# Substitutions in a minibinder against ribonuclease VapC

Target, ribonuclease VapC from Chitinophagaceae: MSGSKFLADTNILLYILDANEAVRPFLEDELYVSEISVIELLGLKGITQKQSAIRQALLDTCTIVYLNEAIRSLAISMKQQKVIKVPDAIIAASALQMGLPLLTADKGFKKIQQLPLLLIEP

Starting binder: DDDDDKDFEALYWIYLLLAHKMKRDIERGGPRRVRRELAKMRARIHEIFSLFEDDDDVGDDIDILYEMFMSFLDEFEEENIERHRERRRERRRR

The two are predicted to dock like this:
């Protein structure tokens, strides 16, 4: 059974919702997501019932990583050392805390030292 | 406007993710957690597909996808029950 584990950022989830072929190879893998991505995905202004239900179904296939003291401390350290937005810091810190590669299309994460990245090009 | 076509294809990709998740859950998880996840998925699937009921453009294809989801969940429910019985039999042999 294929079973690679990744923490996916919010845009990866959006690519799945758009059936973007760049993320097709990861549909057999175990995807983890930050609770920040839950908020971003379900917090869409003007979201319809259909959109919300489909997005919730996608999230039900994922393992949600909740913010805790360890992740917060890592995100604070990243903010002190790098120009990085709070949501990205929490996502990167979540990947580091879980020991998971970050699956993303955002090259900006390269600046986070010791964060394994799997970069895709959509 | 292709929003319904994108939603339909996204549901198929979610089906693939669900299938692999359920296989992992049966191998790793306890039967109560798996049962709880199956119940949640059934409710979600019923909700989603009820929102397509008035959409004449997707017709028979949506019915087929719905039956595929439900048949898959039924299969996993039976597999979860059988694995639970096997685990209990193994414990009693100790």
């Amino acid at each position: 059974m294929s079973g690679s584990k990744f923490l996916a950022d919010t845009n990866i989830l959006l690519y799945i919702l758009d059936a973007n072929e760049a993320v097709r190879p990861f549909l057999e893998d175990e995807l983890y997501v930050s609770e920040i991505s839950v908020i971003e995905l379900l917090g869409l202004k003007g979201i319809t019932q259909k959109q919300s239900a489909i997005r919730q179904a996608l999230l039900d296939t994922c393992t949600i990583v909740y913010l805790n003291e360890a992740i917060r401390s890592l995100a604070i350290s990243m903010k002190q050392q790098k120009v990085i937005k709070v949501p990205d810091a929490i996502i990167a810190a979540s990947a580091l805390q879980m020991g998971l590669p970050l699956l993303t299309a955002d090259k900006g994460f390269k600046k986070i030292q010791q964060l394994p990245l799997l970069l895709i090009e959509p | 406007d292709d929003d319904d076509d994108k939603d339909f294809e996204a549901l198929y990709w979610i089906y693939l993710l669900l299938a692999h998740k359920m296989k992992r859950d049966i191998e790793r998880g306890g039967p109560r957690r798996v049962r709880r996840e199956l119940a949640k998925m059934r409710a979600r699937i019923h909700e989603i597909f009820s929102l397509f009921e008035d959409d004449d453009d997707v017709g028979d294809d949506i019915d087929i996808l719905y039956e595929m989801f439900m048949s898959f969940l039924d299969e996993f429910e039976e597999e979860n029950i059988e694995r639970h019985r096997e685990r209990r039999r193994e414990r009693r042999r100790r």

The structures and binding effects described here, however plausible, are computed predictions and not measurements.

## 1. H20S/K40H

Problem: Would the binder bind better or worse after H20S/K40H?

Solution: Neither, it is predicted to be similar. Binder Ser20 keeps the histidine's contact with target Glu28 and adds a hydrogen bond to its backbone. Binder His40 hydrogen-bonds to target Asp60, where lysine had no steady partner. These bonds may merely replace bonds to water. The starting binder remains the parent, the best design so far.

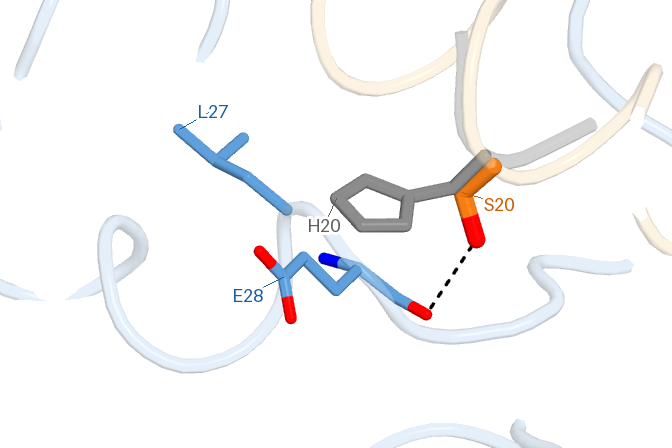
H20S beside target Leu27 and Glu28, with the old side chain gray, the new one orange and target residues blue. Only one of the repeated predictions is pictured each time, with dashes for its possible hydrogen bonds; the description keeps to bonds found in a majority of the models.

## 2. D7E/L11F/L18M

Problem: Does D7E/L11F/L18M retain less affinity than the parent?

Solution: No, predicted affinity is about the same. Binder Phe11 rests on target Ile54 as leucine did, and position 18 still only grazes target Thr61. Binder Glu7 leaves target Ile54 and binder Asp4 loses its salt bridge to target Lys50, suggesting that neither contact is essential. The parent stays.

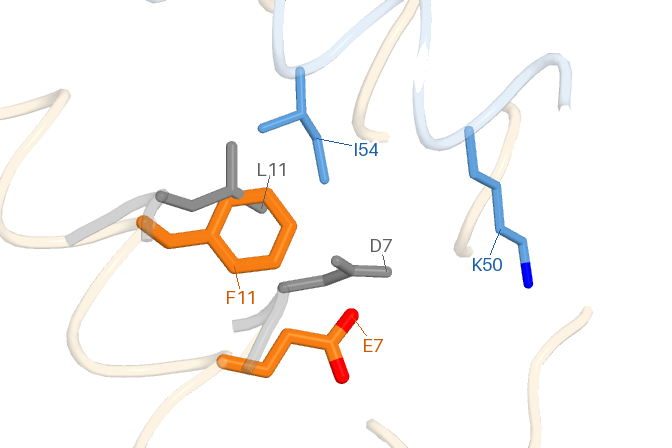
L11F and D7E near target Lys50 and Ile54.

## 3. D4Y/L17T/R28H

Problem: I need a binder at least as good as the parent. Does D4Y/L17T/R28H clear that bar?

Solution: No, it is predicted to fall far short. Binder Leu17 lies against target Ile16, Leu27 and Thr61, whereas the smaller, more polar threonine reaches only Thr61. Salt bridges from binder Asp4 to target Lys50 and binder Arg28 to target Glu30 also vanish. Lost hydrophobic packing and lost charge pairing may both contribute.

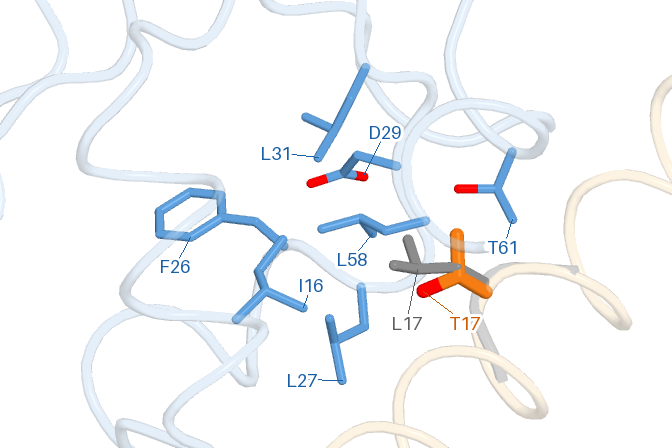
L17T among target Ile16, Leu27, Leu31 and Thr61.

## 4. H20D/I48K

Problem: If we introduce H20D/I48K, should we expect the binder to improve?

Solution: No, expect a steep decline. Binder Ile48 covers target Ala53 and Ile54. Lysine abandons Ile54 to run along target Gln56 and Ala57 and pair with Asp60. Binder Asp20 brings a like charge against target Glu28, and binder Arg28 loses its salt bridge. These costs apparently outweigh the new ion pair.

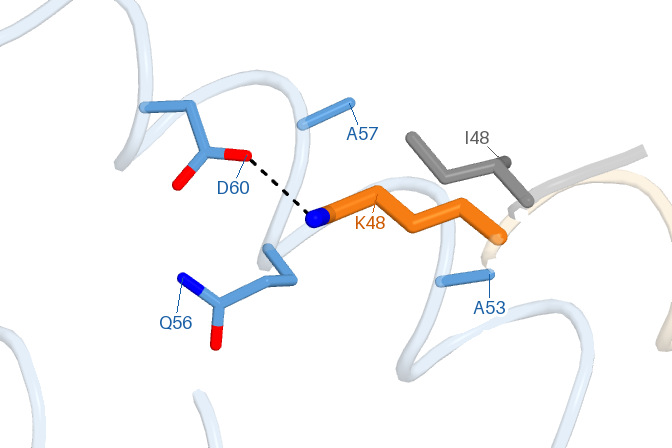
I48K near target Ala53, Gln56, Ala57 and Asp60, with the old binder laid onto the new pose.

## 5. E9A/W13S/L51Y

Problem: Would the binder bind better or worse after E9A/W13S/L51Y?

Solution: Better, according to the prediction, and this design becomes the parent. Binder Trp13 spans target Ile16, Ala19, Asn20, Arg24 and Leu27, while serine keeps only Leu27. Binder Ala9 eases away from target Ala19, and Tyr51 keeps the leucine's contacts with target Gln49 and Lys50. Binder Asp7 gains a salt bridge to target Lys50 and binder Leu16 reaches target Leu27, though binder Leu11 leaves target Ile54. Removing bulk may let the first helix settle differently, but no substitution can be credited alone.

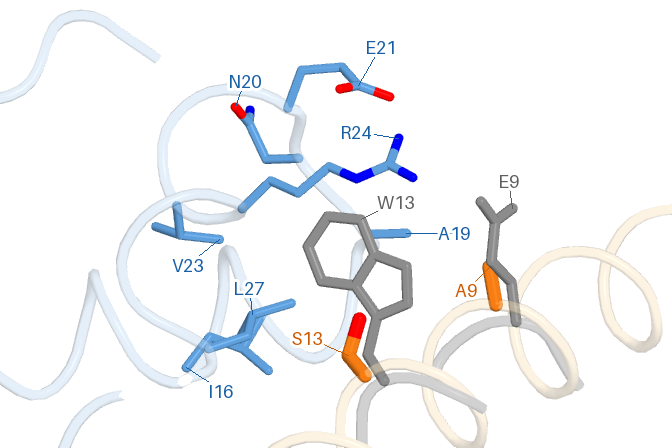
W13S and E9A near target Ile16, Ala19, Asn20, Arg24 and Leu27.

## 6. A10Q/E27I

Problem: Does A10Q/E27I retain less affinity than the parent?

Solution: Yes, it is predicted to retain less. Binder Ala10 sits against target Leu17. Glutamine adds a hydrogen bond to that residue's backbone and reaches target Ile54, but binder Asp4, Asp7 and Lys21 lose contacts with target Lys50, Ile54 and Asp60, respectively. A polar amide may suit this hydrophobic spot poorly. Binder position 27 has no lasting contact either way.

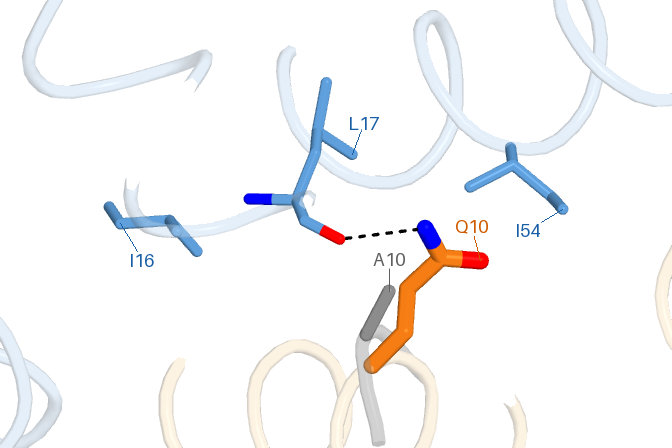
A10Q beside target Ile16, Leu17 and Ile54.

## 7. L16I/F52Y

Problem: With the parent as the bar, does L16I/F52Y clear it?

Solution: Yes, it is predicted to surpass the parent, and replaces it. Binder Ile16 still meets target Leu27, and binder Tyr52 lies on target Lys50 as phenylalanine did. Binder Leu11 regains target Ile54. A subtly better fit is possible, though such similar contacts leave the gain largely unexplained.

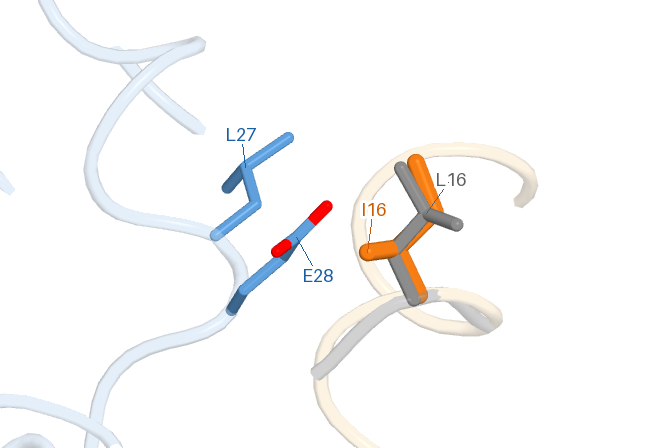
L16I beside target Leu27 and Glu28.

## 8. A10G/R44I

Problem: If we introduce A10G/R44I, should we expect improvement?

Solution: No, expect a decline. Binder Arg44, on the second helix, lies along target Ala53, Gln56 and Ala57, hydrogen-bonding to Gln56 and pairing with Asp60. Isoleucine keeps only Ala57. Binder Gly10 merely brushes target Leu17 and may also loosen its own helix, so either substitution could be responsible.

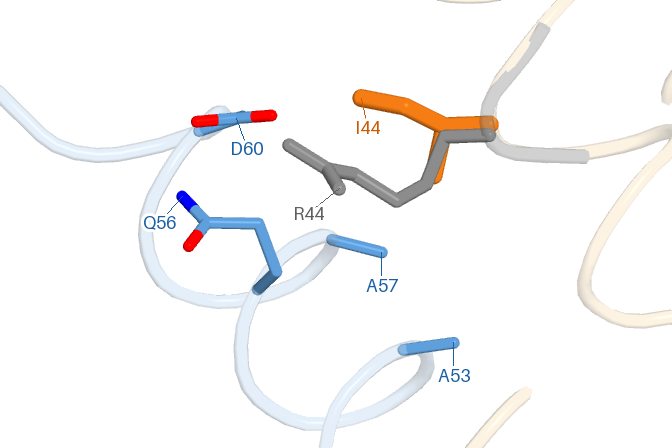
R44I facing target Ala53, Gln56, Ala57 and Asp60.

## 9. A10M/L18A

Problem: Would binding be better or worse after A10M/L18A?

Solution: Neither, modelled binding is similar and the parent stays. Binder Met10 keeps target Leu17 and adds Ile54, while binder Ala18, like leucine, only skims target Thr61. Other changes seem to cancel: binder Lys6 gains a salt bridge to target Asp18, for example, as binder Asp7 loses its own to target Lys50.

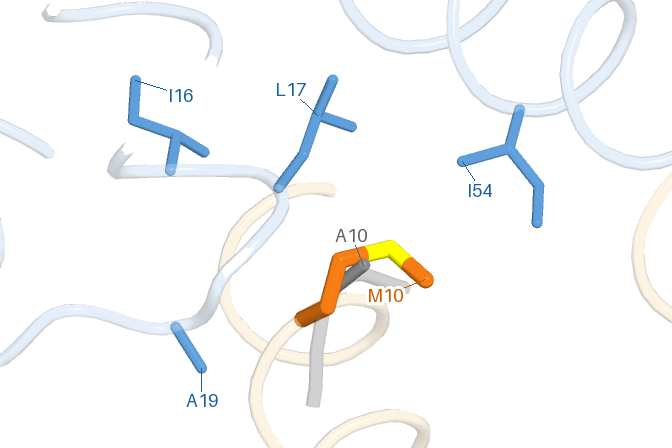
A10M near target Ile16, Leu17, Ala19 and Ile54.

## 10. D1N/A10M

Problem: Does D1N/A10M retain less affinity than the parent?

Solution: No, computed affinity is about equal, and the parent is kept. Binder position 1 stays off the interface. Met10 again reaches target Ile54, and binder Tyr52 hydrogen-bonds to target Lys50, but binder Leu11 and Ile14 lose their packing. Methionine appears to redistribute hydrophobic contact without net benefit.

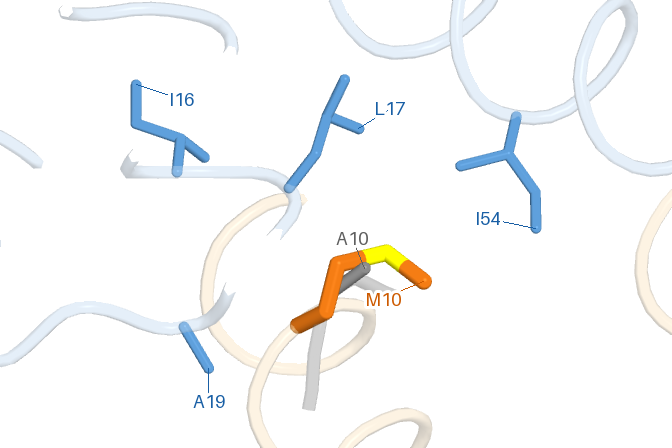
A10M with target Ile16, Leu17, Ala19 and Ile54.

## 11. D5E/E47Q/E53R

Problem: Is D5E/E47Q/E53R at least as good as the parent?

Solution: Yes, it is predicted to match the parent, without replacing it. Binder Gln47 touches target Ala53 more lightly than glutamate did. Binder positions 5 and 53 have no steady partner before or after, which probably explains why even a charge reversal is tolerated.

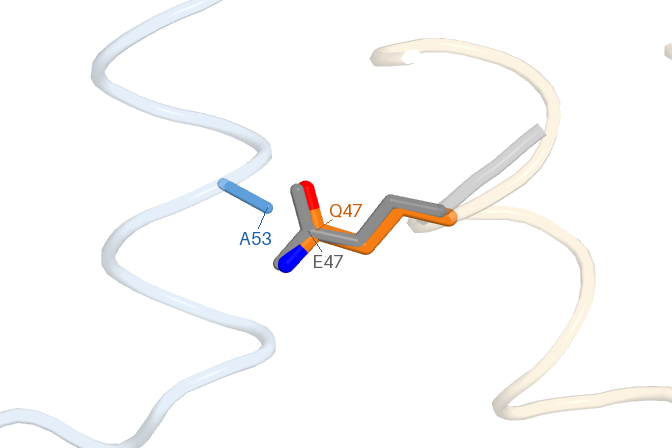
E47Q beside target Ala53.

## 12. A9G/L17V/Y51Q

Problem: Should we expect A9G/L17V/Y51Q to improve the binder?

Solution: No, expect weaker binding. Binder Val17 keeps target Leu27 and Thr61 but loses the leucine's reach to target Ile16 and Leu31. Binder Gln51 retains target Gln49 and Lys50, adding a hydrogen bond to the latter's backbone, and binder Gly9 remains marginal. As in design 3, shortening position 17 is a plausible but unisolated cause.

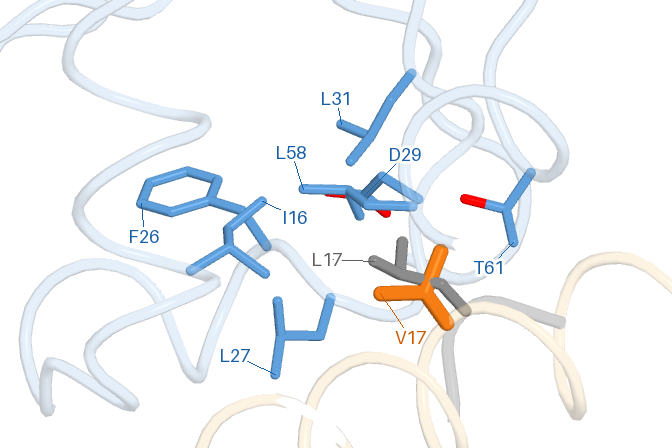
L17V among target Ile16, Leu27, Leu31 and Thr61.

## 13. K23R/R24K

Problem: Would the binder bind better or worse after K23R/R24K?

Solution: Worse, the prediction suggests. Binder Lys23 and Arg24 both touch target Met1, and Arg24 forms a salt bridge with target Glu30. After the swap, Arg23 has no steady partner and Lys24 only grazes target Ser2 and Glu30. Net charge is unchanged, so side-chain reach and shape probably matter here.

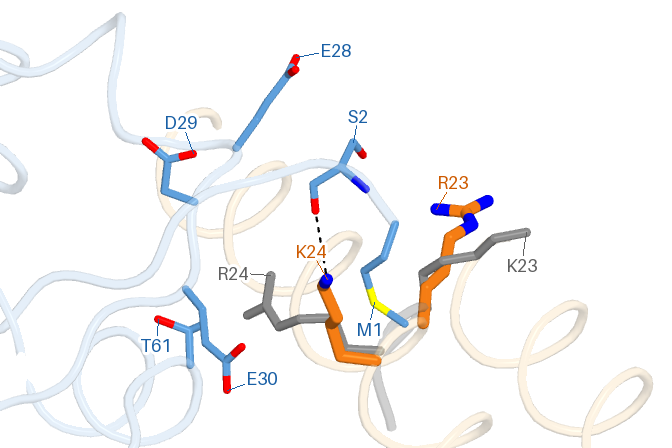
R24K and K23R near target Met1, Ser2 and Glu30.

## 14. I16T/R91G

Problem: Does I16T/R91G retain less affinity than the parent?

Solution: No, it is expected to retain about as much. Binder Thr16, branched like isoleucine, still meets target Leu27, and binder position 91 on the third helix stays out of contact. Binder Leu11 slips off target Ile54 at no evident cost. The parent stays.

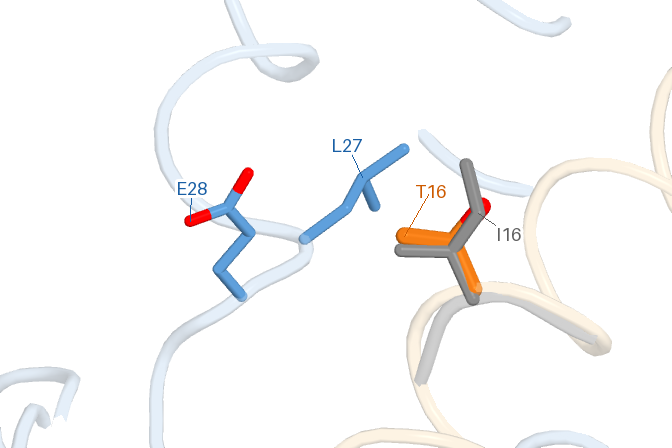
I16T beside target Leu27 and Glu28.

## 15. I16Y/K21R/K23M

Problem: I need to at least match the parent. Does I16Y/K21R/K23M manage that?

Solution: No, its predicted binding falls short. Binder Tyr16 extends from target Leu27 to Glu28. Binder Arg21 keeps target Thr61 but trades Asp60 for a hydrogen bond to the Cys62 backbone, and binder Met23 leaves target Met1. The contacts do not single out a cause.

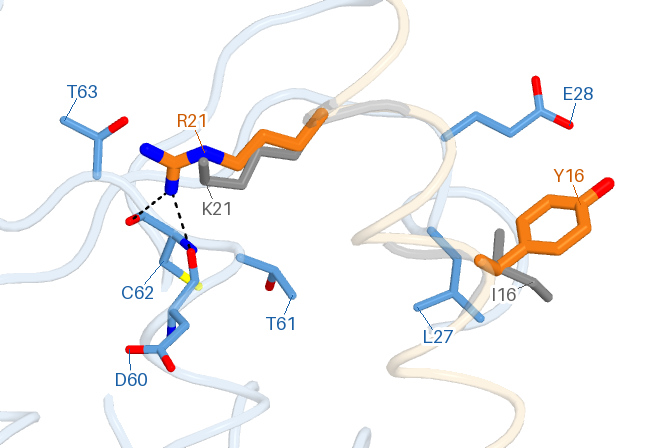
K21R and I16Y near target Leu27, Glu28, Asp60, Thr61 and Cys62.

## 16. I14M/Y51E

Problem: If we introduce I14M/Y51E, should we expect improvement?

Solution: No, expect a large decline. Binder Met14 preserves the isoleucine's contacts with target Ala57 and Leu58, though binder Leu11 leaves target Ile54. Binder Glu51 loses target Gln49 and touches Lys50 without forming a salt bridge. Glutamate may be a poor replacement for the broad aromatic surface of tyrosine.

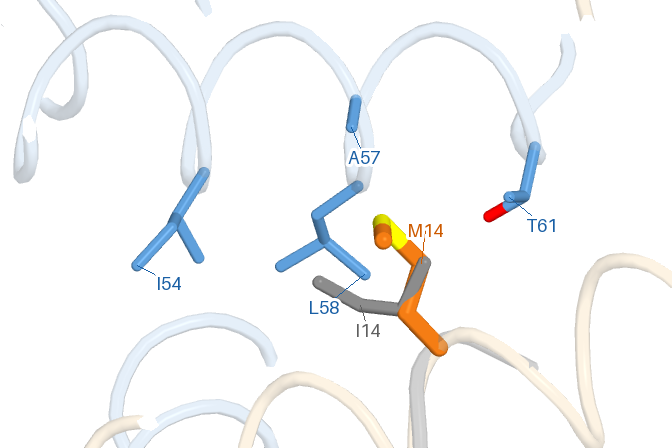
I14M among target Ile54, Ala57, Leu58 and Thr61.

## 17. L11A/Y51E

Problem: Would binding be better or worse after L11A/Y51E?

Solution: Far worse, as modelled. Binder Ala11 no longer reaches target Ile54, and binder Glu51 again keeps only target Lys50. Other designs lose that Ile54 contact harmlessly, and design 16 shares Y51E, making glutamate the likelier cause, although it is never tested alone.

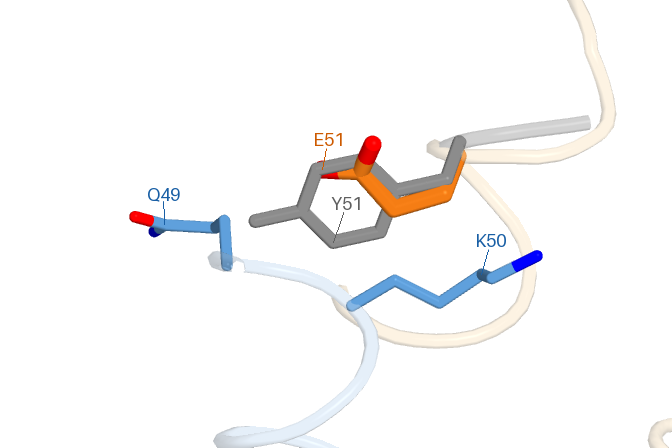
Y51E beside target Gln49 and Lys50.

## What this target wants from a binder

The best predicted binder is design 7, which carries E9A/W13S/L16I/L51Y/F52Y relative to the start.

Final sequence: DDDDDKDFAALYSIYILLAHKMKRDIERGGPRRVRRELAKMRARIHEIFSYYEDDDDVGDDIDILYEMFMSFLDEFEEENIERHRERRRERRRR

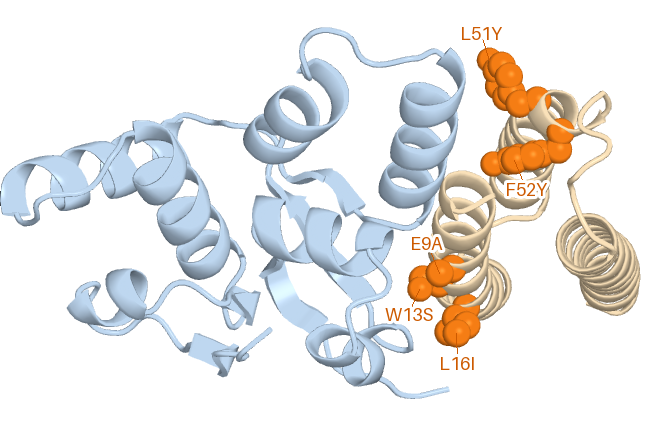
The final complex, with the target pale blue, the binder pale orange and side chains that differ from the start as orange spheres.

Because substitutions come in groups, preferences at single positions are inferences. The predictions favor a hydrophobic center: binder Leu17 against target Ile16, Leu27, Leu31 and Thr61, binder Ile14 on target Ala57 and Leu58, and binder Ile48 on target Ala53 and Ile54. Around it, they favor binder arginines at 24 and 28 pairing with target Glu30, and at 44 pairing with target Asp60.

They also favor binder tyrosines at 51 and 52 against target Lys50, together with a small residue at binder position 13, isoleucine or threonine at 16, and alanine or methionine at 10. They argue against shortening binder Leu17, replacing Arg24 or Arg44, or placing lysine at 48 or glutamate at 51. A new hydrogen bond or salt bridge does not by itself signal better predicted binding, especially when it displaces existing packing.